Q: Let's begin with the chemistry. The target is the bacterial transcriptional accessory protein, possibly one domain of it. The site crowds positive charge from several arginines next to histidines, an acidic residue and greasy, aromatic patches. A binder has to satisfy the charge without neglecting the rest. Here the binder is an antibody Fv, its chains marked H: and L:, each numbered sequentially.
Target sequence: MAFPLDPRDKIETFEFDPRVKTPEDLVTGMELPGIVTNITNFGAFVDIGVHQDGLVHISQLAYRFVKDPNEVVKLHQHVRVKVLEVDRRRHRISLTMKF
Starting antibody, heavy then light chain: VH: QVQLVQSGSELKKPGASVRISCKASGYTFTSYDLNWVRQAPGQGLEWMGWIDVKLGAITYAQAFTGRFVFSLDTSVNTAYLQINSLEAGDTAVYYCARDGEEEGAAFGYWGQGTLVTVSS VL: QSALTQPPSASGSPGQSVTISCTGTSSDVGKLKYVSWYQQHPGSAPKLIIYEVSKRPSGVPDRFSGSKSGNTASLTVSGLQAEDEADYYCSSEAQDGAIVFGGGTKLTVL

Backbone model:
């Protein structure tokens, strides 16, 4: 016999912002929900639902100096980010968590 | 026309520092990133990292997160690579490279290279 | 160990075709999403000859062509000429955003 889920054990849900589907939908200054997909020595890659990860550079993770991005974010973490720049030529989306 | 002109060759002793310059012309400096690439004698190309010139963000490849320092002076359209505490293994040609006008992370423009020789 | 593997050498006679492979050998680069190729003559800086797998920059002859199948990219040099003797490097982006070069292939024209 299976026990029902405890209602206090909330399942964290995540939804991408429906305003954006592709990088072409992004504008500088948009605030978007995202999921951390990779952590490197120079920052965190974040899926924002446009079929291309954005990068939160290590300088953009917090208002303090960050030596190790793992001090601020974890793989698969749900975050909010703001779009700094979309460079379609280089296939690069620059994001910040400082806002 | 796009040009990347690097400073001249250097002969240094172990433990010294060197700073290589890369002066850009023929384009809007803040519109394109700059990359540094190393090539040891008789060896292949090795990406060292890049500078996002517009945002001032610096990304080092994992192997270059210590003694190597990138910087910019946008008033003279110049990027710098400083190598501290030089070791014999730092002997190489160092290139600066810019993205092309095309999509992707392709390096369409290269400096002529700067030979750094580290010898006792 | 480079994450992009190239044969160390290749050769062909004038007028023939030569194909140089570039294989992603780890999950970090197995996608080969944006592959570029560089030609380097001795004493010179690298020159971009192929970007985005198969596109040629302006001024690169159409006898240079690129393709990809699975985790292997290929550079084909057709109508081989003496000046094609050079080192050739593939490049791609690793999963973590770093740029990776292959180990290089010395092309000899016999």
């Amino acid at each position: 016999m299976a026990f029902p889920l405890d209602p206090r054990d909330k399942i964290e849900t995540f939804e991408f912002d429906p305003r954006v589907k592709t990088p072409e939908d992004l504008v500088t200054g948009m605030e978007l929900p995202g999921i951390v997909t990779n952590i490197t020595n120079f920052g965190a890659f974040v899926d924002i639902g446009v079929h291309q990860d954005g990068l939160v550079h290590i300088s953009q993770l917090a208002y303090r100096f960050v030596k190790d991005p793992n001090e601020v974010v974890k793989l698969h973490q749900h975050v909010r980010v703001k779009v700094l720049e979309v460079d379609r030529r280089r296939h690069r989306i620059s994001l910040t968590m400082k806002f | 026309q796009v040009q990347l002109v690097q400073s001249g060759s250097e002969l240094k002793k172990p433990g010294a520092s060197v700073r290589i310059s890369c002066k850009a012309s023929g384009y809007t400096f803040t519109s394109y990133d700059l990359n540094w690439v190393r090539q040891a004698p008789g060896q292949g190309l090795e990406w060292m990292g890049w500078i996002d010139v517009k945002l001032g963000a610096i990304t080092y490849a994992q192997a270059f997160t210590g003694r190597f320092v990138f910087s910019l002076d946008t008033s003279v359209n110049t990027a710098y690579l400083q190598i501290n505490s030089l070791e014999a293994g730092d002997t190489a040609v160092y290139y600066c490279a810019r993205d092309g006008e095309e999509e992707g992370a392709a390096f369409g423009y290269w400096g002529q290279g700067t030979l750094v020789t580290v010898s006792s | 160990q480079s994450a992009l593997t190239q044969p160390p050498s290749a050769s062909g006679s004038p007028g023939q075709s030569v194909t140089i492979s570039c294989t992603g050998t780890s999950s970090d680069v197995g996608k080969l999403k944006y592959v570029s190729w560089y030609q380097q003559h001795p004493g010179s800086a690298p020159k971009l000859i192929i970007y985005e797998v198969s596109k040629r920059p302006s001024g690169v002859p159409d006898r240079f062509s690129g393709s990809k199948s699975g985790n292997t990219a290929s550079l084909t040099v057709s109508g081989l000429q003496a000046e094609d003797e050079a080192d050739y490097y593939c490049s791609s982006e690793a999963q973590d955003g770093a740029i990776v070069f292959g180990g290089g292939t010395k092309l000899t024209v016999l």

A: One caution applies throughout: the structures and binding outcomes discussed here all come from computer prediction, not from measurement. The starting design sets H:Asp33 and H:Asp99 against the arginines, with salt bridges to the target's Arg89, Arg90 and Arg92. H:Lys54 pairs with the target's Glu85, and L:Tyr34 meets its His91. This design is the first lead.

Q: Take the mutant with threonine in place of H:Leu55, in CDR-H2, and phenylalanine in place of H:Asp99, in CDR-H3. How does it fare?

A: It is expected to be a much weaker binder, so the starting design stays the current lead. H:Leu55 only grazes the target's Glu85 and Ser94, whereas H:Asp99 forms salt bridges with Arg89 and Arg90. The model does not place either new side chain reliably. Phenylalanine has no charge to offer the arginines, which may be the main cost, though the two mutations came together.

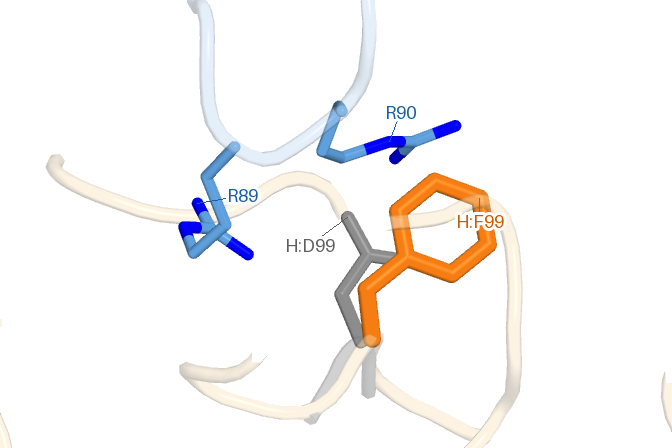
Phenylalanine in place of H:Asp99, near the target's Arg89 and Arg90, with the old side chain gray, the new one orange and the target's residues blue. Each close-up shows one of several predicted models, with close polar atoms joined by dashes; some don't hold up in repeat predictions, and the text doesn't count them.

Q: What about glutamate in place of H:Ser31, in CDR-H1, with aspartate in place of H:Gly104, in CDR-H3?

A: This mutant is expected to be a weaker binder, and the lead is unchanged. In the lead, the backbone of H:Ser31 hydrogen-bonds to the target's Arg89, and H:Gly104 sits at the edge of Arg89 and Arg90. Two more acids near arginines look sensible on charge alone, yet the prediction goes the other way. With neither new residue placed reliably, the contacts can't say why.

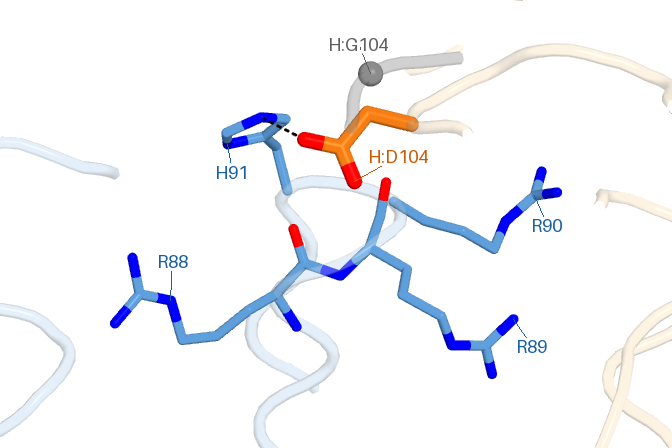
Aspartate in place of H:Gly104, near the target's Arg88, Arg89, Arg90 and His91.

Q: And the same two positions with uncharged residues: tyrosine in place of H:Ser31 and leucine in place of H:Gly104?

A: Again a weaker binder is expected, and the starting design remains the lead. The same backbone bond and the same light contact are at stake, and again the new residues have no dependable placement. Charged or not, every replacement tried here is larger than the serine or glycine it displaces, so bulk may be the shared problem. Neither position has been tested alone.

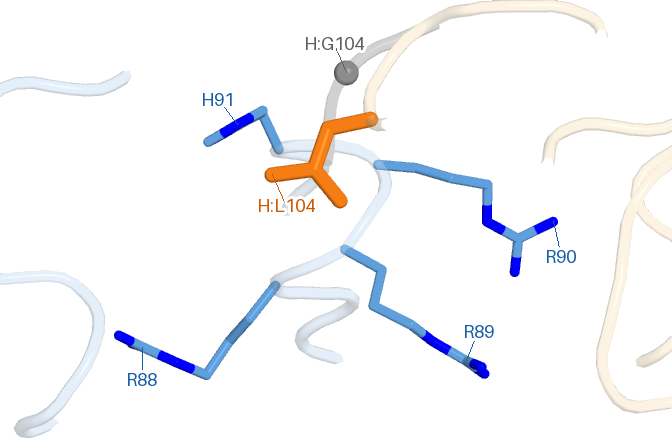
Leucine in place of H:Gly104, near the target's Arg88, Arg89, Arg90 and His91.

Q: Now leucine in place of H:Ile58, in CDR-H2, plus tryptophan in place of L:Tyr34, in CDR-L1.

A: This mutant is expected to bind about as well as the lead, which stays in place. Residue H:58 holds the target's His57 through its backbone, and leucine keeps that bond. L:Tyr34 both lies against His91 and hydrogen-bonds to it; tryptophan keeps only the stacking contact. Elsewhere, the backbone bond from H:Gly100 to Arg89 disappears. Retained aromatic contact may help to cushion these losses.

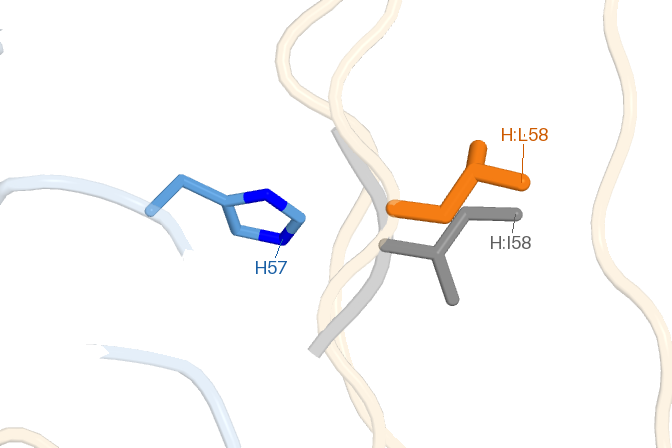
Leucine in place of H:Ile58, near the target's His57.

Q: Consider glycine in place of H:Glu101, in CDR-H3, together with tyrosine in place of L:Asp96, in CDR-L3.

A: This one is expected to be a stronger binder, and both mutations are carried forward in the new current lead. H:101 touches Arg89 only lightly before and after. L:Asp96 has just marginal contact with the target, while L:Tyr96 settles against Asn38 and Phe45. An aromatic ring plausibly suits Phe45 better than a carboxylate does. The heavy chain shifts too: H:Asp99 now bridges Arg90 and Arg92 instead of Arg89 and Arg90, and H:Ser31 and H:Tyr32 lose their contacts with Arg89. The gain can't be assigned to one mutation.

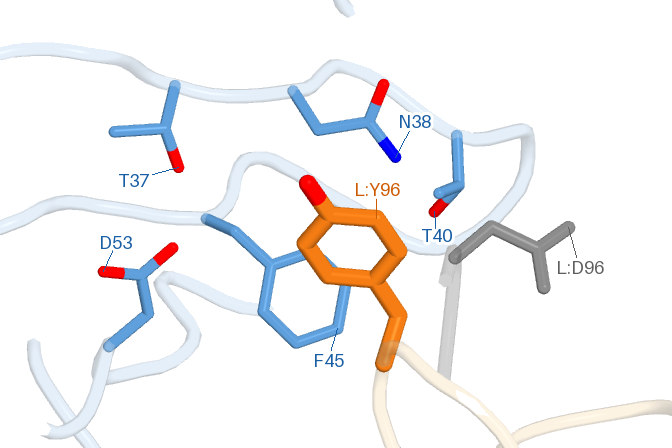
Tyrosine in place of L:Asp96, near the target's Thr37, Asn38, Thr40, Phe45 and Asp53.

Q: From that lead, what do isoleucine in place of H:Leu55 and glutamate in place of H:Ala57, both in CDR-H2, do?

A: Little change is expected, so the lead is kept. H:Leu55 rests against the target's Leu84, but isoleucine makes only slight contact with Glu85 and Ser94. At H:57, glutamate still lies against His57, as alanine does. The longer, charged side chain gains no listed partner, which is consistent with the flat result.

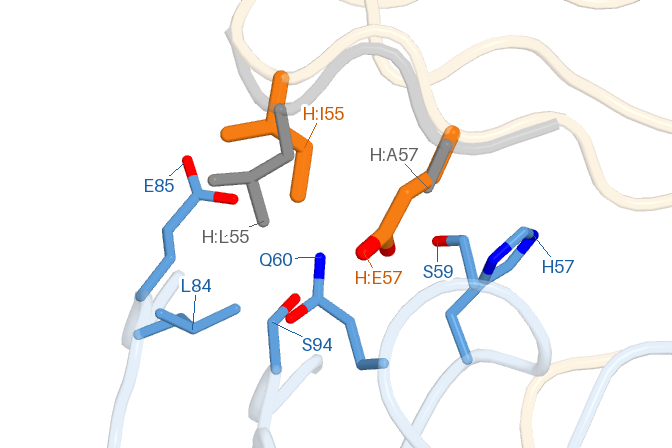
Glutamate in place of H:Ala57 and isoleucine in place of H:Leu55, near the target's His57, Ser59, Gln60, Leu84, Glu85 and Ser94.

Q: How about phenylalanine in place of H:Trp50, in CDR-H2, with isoleucine in place of H:Asp99?

A: A much weaker binder is expected, and the lead stands. Phenylalanine still covers the target's Arg92, as tryptophan does. Isoleucine touches Arg90 but cannot form the salt bridges that H:Asp99 makes with Arg90 and Arg92. New contacts appear elsewhere, including a salt bridge from H:Lys54 to Glu85, yet they don't rescue the prediction. Loss of the negative charge is the likelier cause, although the smaller ring at H:50 may contribute.

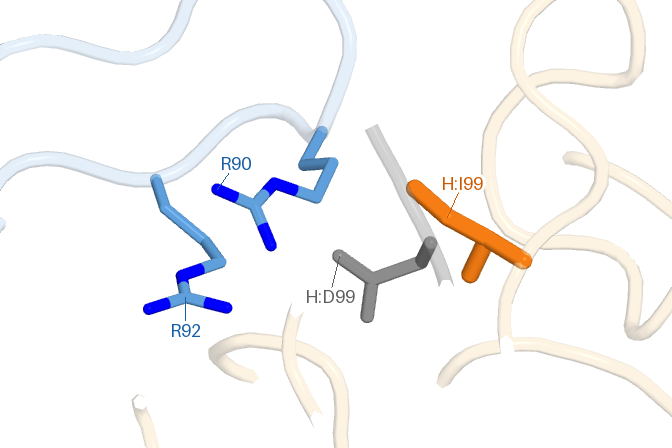
Isoleucine in place of H:Asp99, near the target's Arg90 and Arg92.

Q: Next, methionine in place of H:Ala57 and tryptophan in place of L:Gly97, in CDR-L3.

A: This mutant is expected to be a stronger binder and becomes the current lead with both mutations. Methionine reaches Gln60 as well as His57. L:Gly97 has no lasting contact, while L:Trp97 covers Phe45, Leu55, Arg92 and Ile93 of the target. L:Glu93 also gains a salt bridge with Arg92, as H:Asp33 and H:Trp50 give up their contacts with that arginine. A broad aromatic surface over a largely greasy patch is a reasonable explanation, but methionine may share the credit.

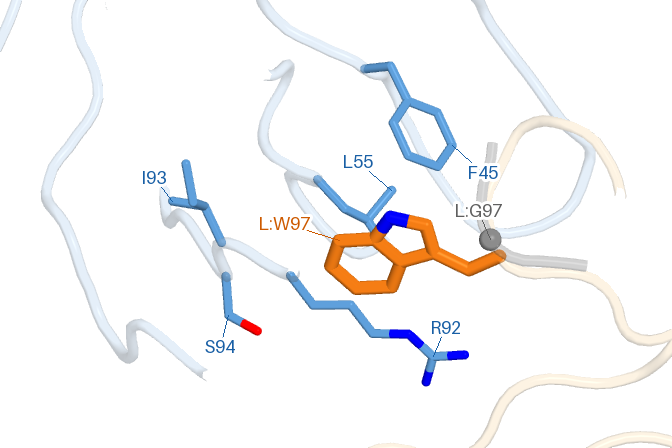
Tryptophan in place of L:Gly97, near the target's Phe45, Leu55, Arg92, Ile93 and Ser94.

Q: Leucine in place of H:Ile58 comes up again, this time with serine in place of H:Ala105, in CDR-H3.

A: The pair is expected to be a stronger binder, and both mutations enter the current lead. Directly, almost nothing changes: H:58 keeps its backbone bond to His57, and H:105 still rests against Arg90. Elsewhere, H:Lys54 regains its salt bridge with Glu85, and H:Gln62 now lies against Asn41. Those contacts may help, but the model doesn't show how the mutations bring them about.

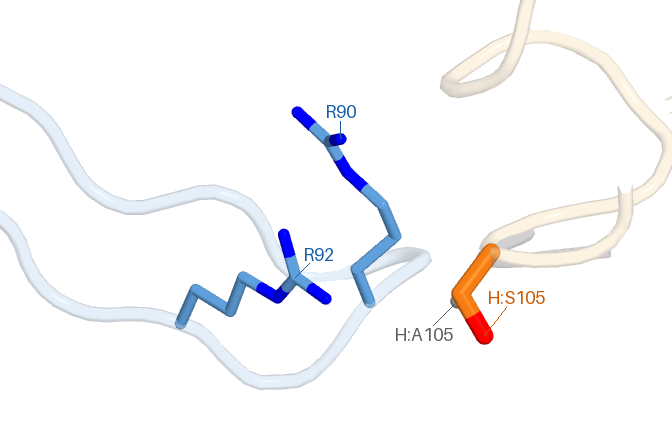
Serine in place of H:Ala105, near the target's Arg90 and Arg92.

Q: What follows from serine in place of H:Asp99 and tryptophan in place of L:Glu52, in CDR-L2?

A: A much weaker binder is expected; the lead holds. Both replaced residues are acids in salt bridges, H:Asp99 with the target's Arg90 and L:Glu52 with its Arg89. Serine and tryptophan make only slight contact with those arginines. Losing two negative charges beside positive ones is a plausible cause, though the share owed to each is unknown.

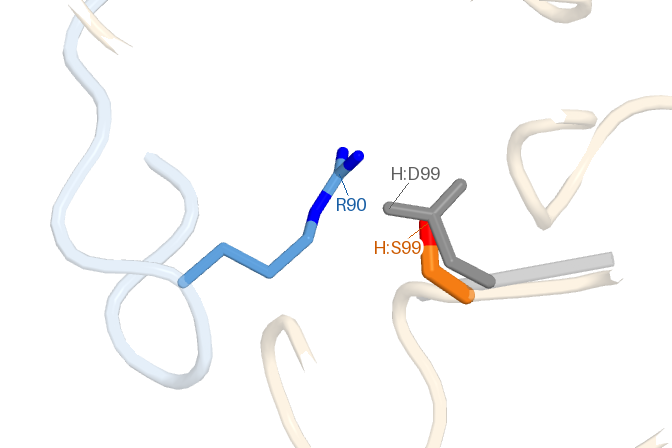
Serine in place of H:Asp99, near the target's Arg90.

Q: Try tryptophan in place of H:Leu55 with asparagine in place of H:Gly100, in CDR-H3.

A: It is expected to perform about like the lead, which is retained. Tryptophan turns a glancing contact into a real one, lying against Leu84 and hydrogen-bonding to Glu85. Asparagine, however, loses the light touch that H:Gly100 has on Arg90. Nearby CDR-H3 contacts are also exchanged, with H:Glu102 trading its backbone bond to Arg89 for a salt bridge. Gains and losses may cancel.

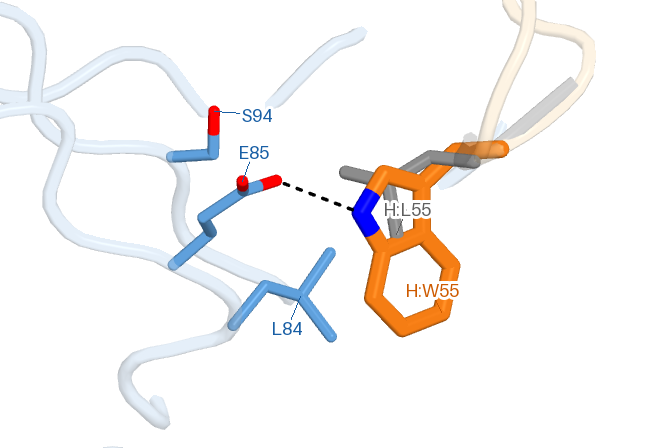
Tryptophan in place of H:Leu55, near the target's Leu84, Glu85 and Ser94, in the mutant that also changes H:Gly100.

Q: And tryptophan in place of H:Leu55 with glutamine in place of H:Glu103, in CDR-H3, instead?

A: Once more, no real change is expected, and the lead stays. Tryptophan makes the same new contacts with Leu84 and Glu85. Glutamine grazes Arg89 just as H:Glu103 does. Meanwhile H:Lys54 loses its salt bridge with Glu85, which may offset what the tryptophan adds.

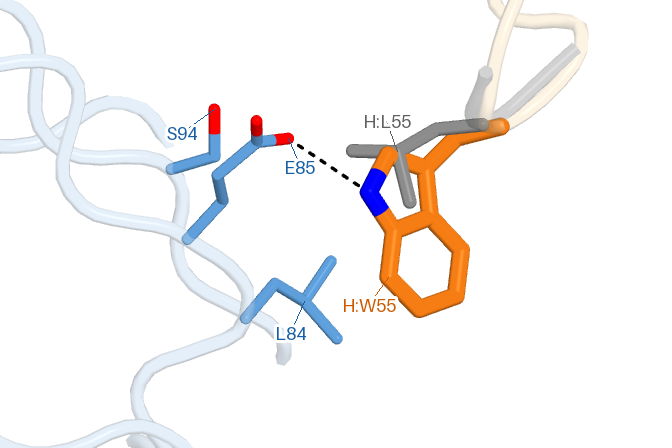
Tryptophan in place of H:Leu55, near the target's Leu84, Glu85 and Ser94, in the mutant that also changes H:Glu103.

Q: Consider isoleucine in place of H:Glu102, in CDR-H3, and phenylalanine in place of L:Tyr96.

A: Predicted binding is about level with the lead, so nothing is carried forward. H:102 bonds to Arg89 through its backbone, and isoleucine preserves that. At L:96, phenylalanine keeps the contacts with Asn38, Thr40 and Phe45. The two rings differ only by a hydroxyl, so aromaticity probably matters more there.

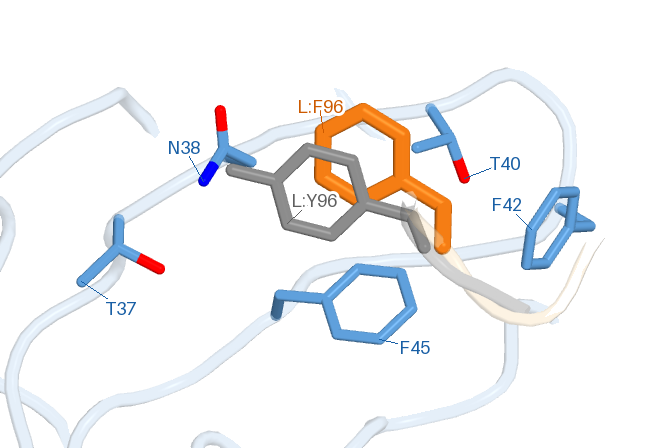
Phenylalanine in place of L:Tyr96, near the target's Thr37, Asn38, Thr40, Phe42 and Phe45.

Q: What about proline in place of H:Asp52, in CDR-H2, with isoleucine in place of L:Tyr34?

A: This mutant, too, is expected to match the lead, which remains. H:Asp52 sits near the target's Glu85, an unfavorable pairing of like charges, and proline removes it. Isoleucine, though, abandons both the stacking and the hydrogen bond that L:Tyr34 has with His91. Relief in one place may balance loss in the other.

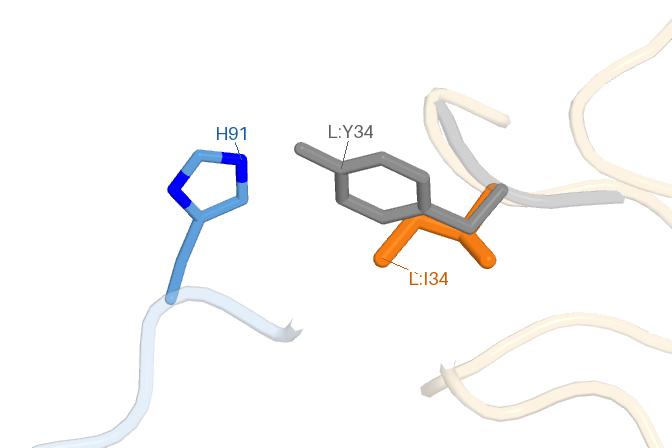
Isoleucine in place of L:Tyr34, near the target's His91.

Q: Finally for this lead, leucine in place of H:Asp33, in CDR-H1, and serine in place of H:Asp99?

A: A much weaker binder is expected, and the lead is unchanged. Both aspartates form salt bridges with the target's Arg90. Leucine still rests against that arginine, but serine hardly meets it. Touching Arg90 without a negative charge seems a poor substitute for pairing with it.

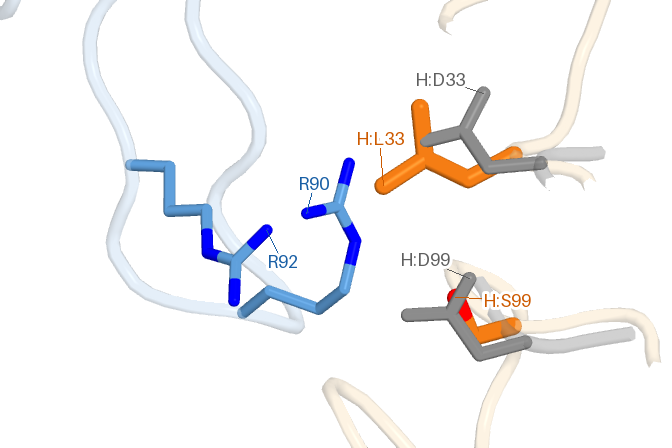
Leucine in place of H:Asp33 and serine in place of H:Asp99, near the target's Arg90 and Arg92.

Q: Which design comes out on top, then?

A: The one combining H:Gly101, H:Met57, H:Leu58 and H:Ser105 with L:Tyr96 and L:Trp97. It is expected to be a much stronger binder than the starting design, and its modelled interface is confident.
Best design, heavy then light chain: VH: QVQLVQSGSELKKPGASVRISCKASGYTFTSYDLNWVRQAPGQGLEWMGWIDVKLGMLTYAQAFTGRFVFSLDTSVNTAYLQINSLEAGDTAVYYCARDGGEEGSAFGYWGQGTLVTVSS VL: QSALTQPPSASGSPGQSVTISCTGTSSDVGKLKYVSWYQQHPGSAPKLIIYEVSKRPSGVPDRFSGSKSGNTASLTVSGLQAEDEADYYCSSEAQYWAIVFGGGTKLTVL

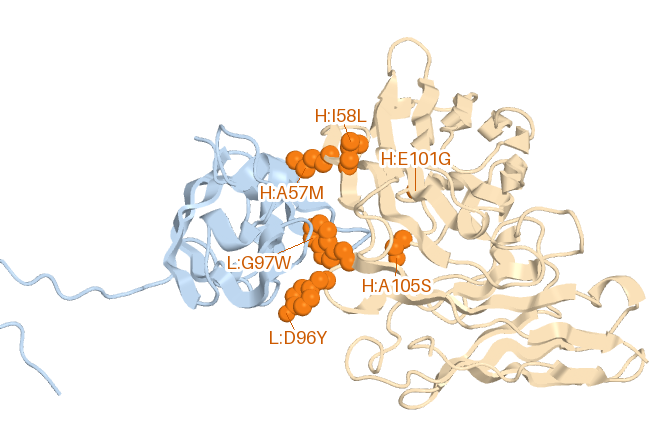
The whole complex, target pale blue and binder pale orange, with the side chains that differ from the starting design as orange spheres.

Q: So what does this target want from a binder?

A: The predictions favor negative charge facing the arginines. H:Asp99 is the clearest case: phenylalanine, isoleucine and serine there all accompany much weaker predicted binding, though always alongside another mutation. H:Asp33 and L:Glu52 probably deserve the same protection, on thinner evidence. Charge isn't welcome everywhere, however: keep H:31 and H:104 small, since both larger pairs tried there are predicted to do worse.

On the light chain, the predictions favor aromatic side chains at L:96 and L:97, against Phe45 and its neighbors. Tyrosine or phenylalanine seems to serve at L:96. Methionine suits H:57 in the best design, but its own contribution is unproven. H:58 and H:102 work through their backbones, so their side chains look more open to change; leucine at H:58 appears in one neutral and one improved pair.

H:55 also seems tolerant, as even tryptophan's added contacts bring no predicted gain. Keep H:Lys54 for the target's Glu85, a pairing no mutation has tested directly. Above all, avoid trading an acid that pairs with an arginine for a greasy or merely polar side chain, and don't count a new contact as a gain in binding.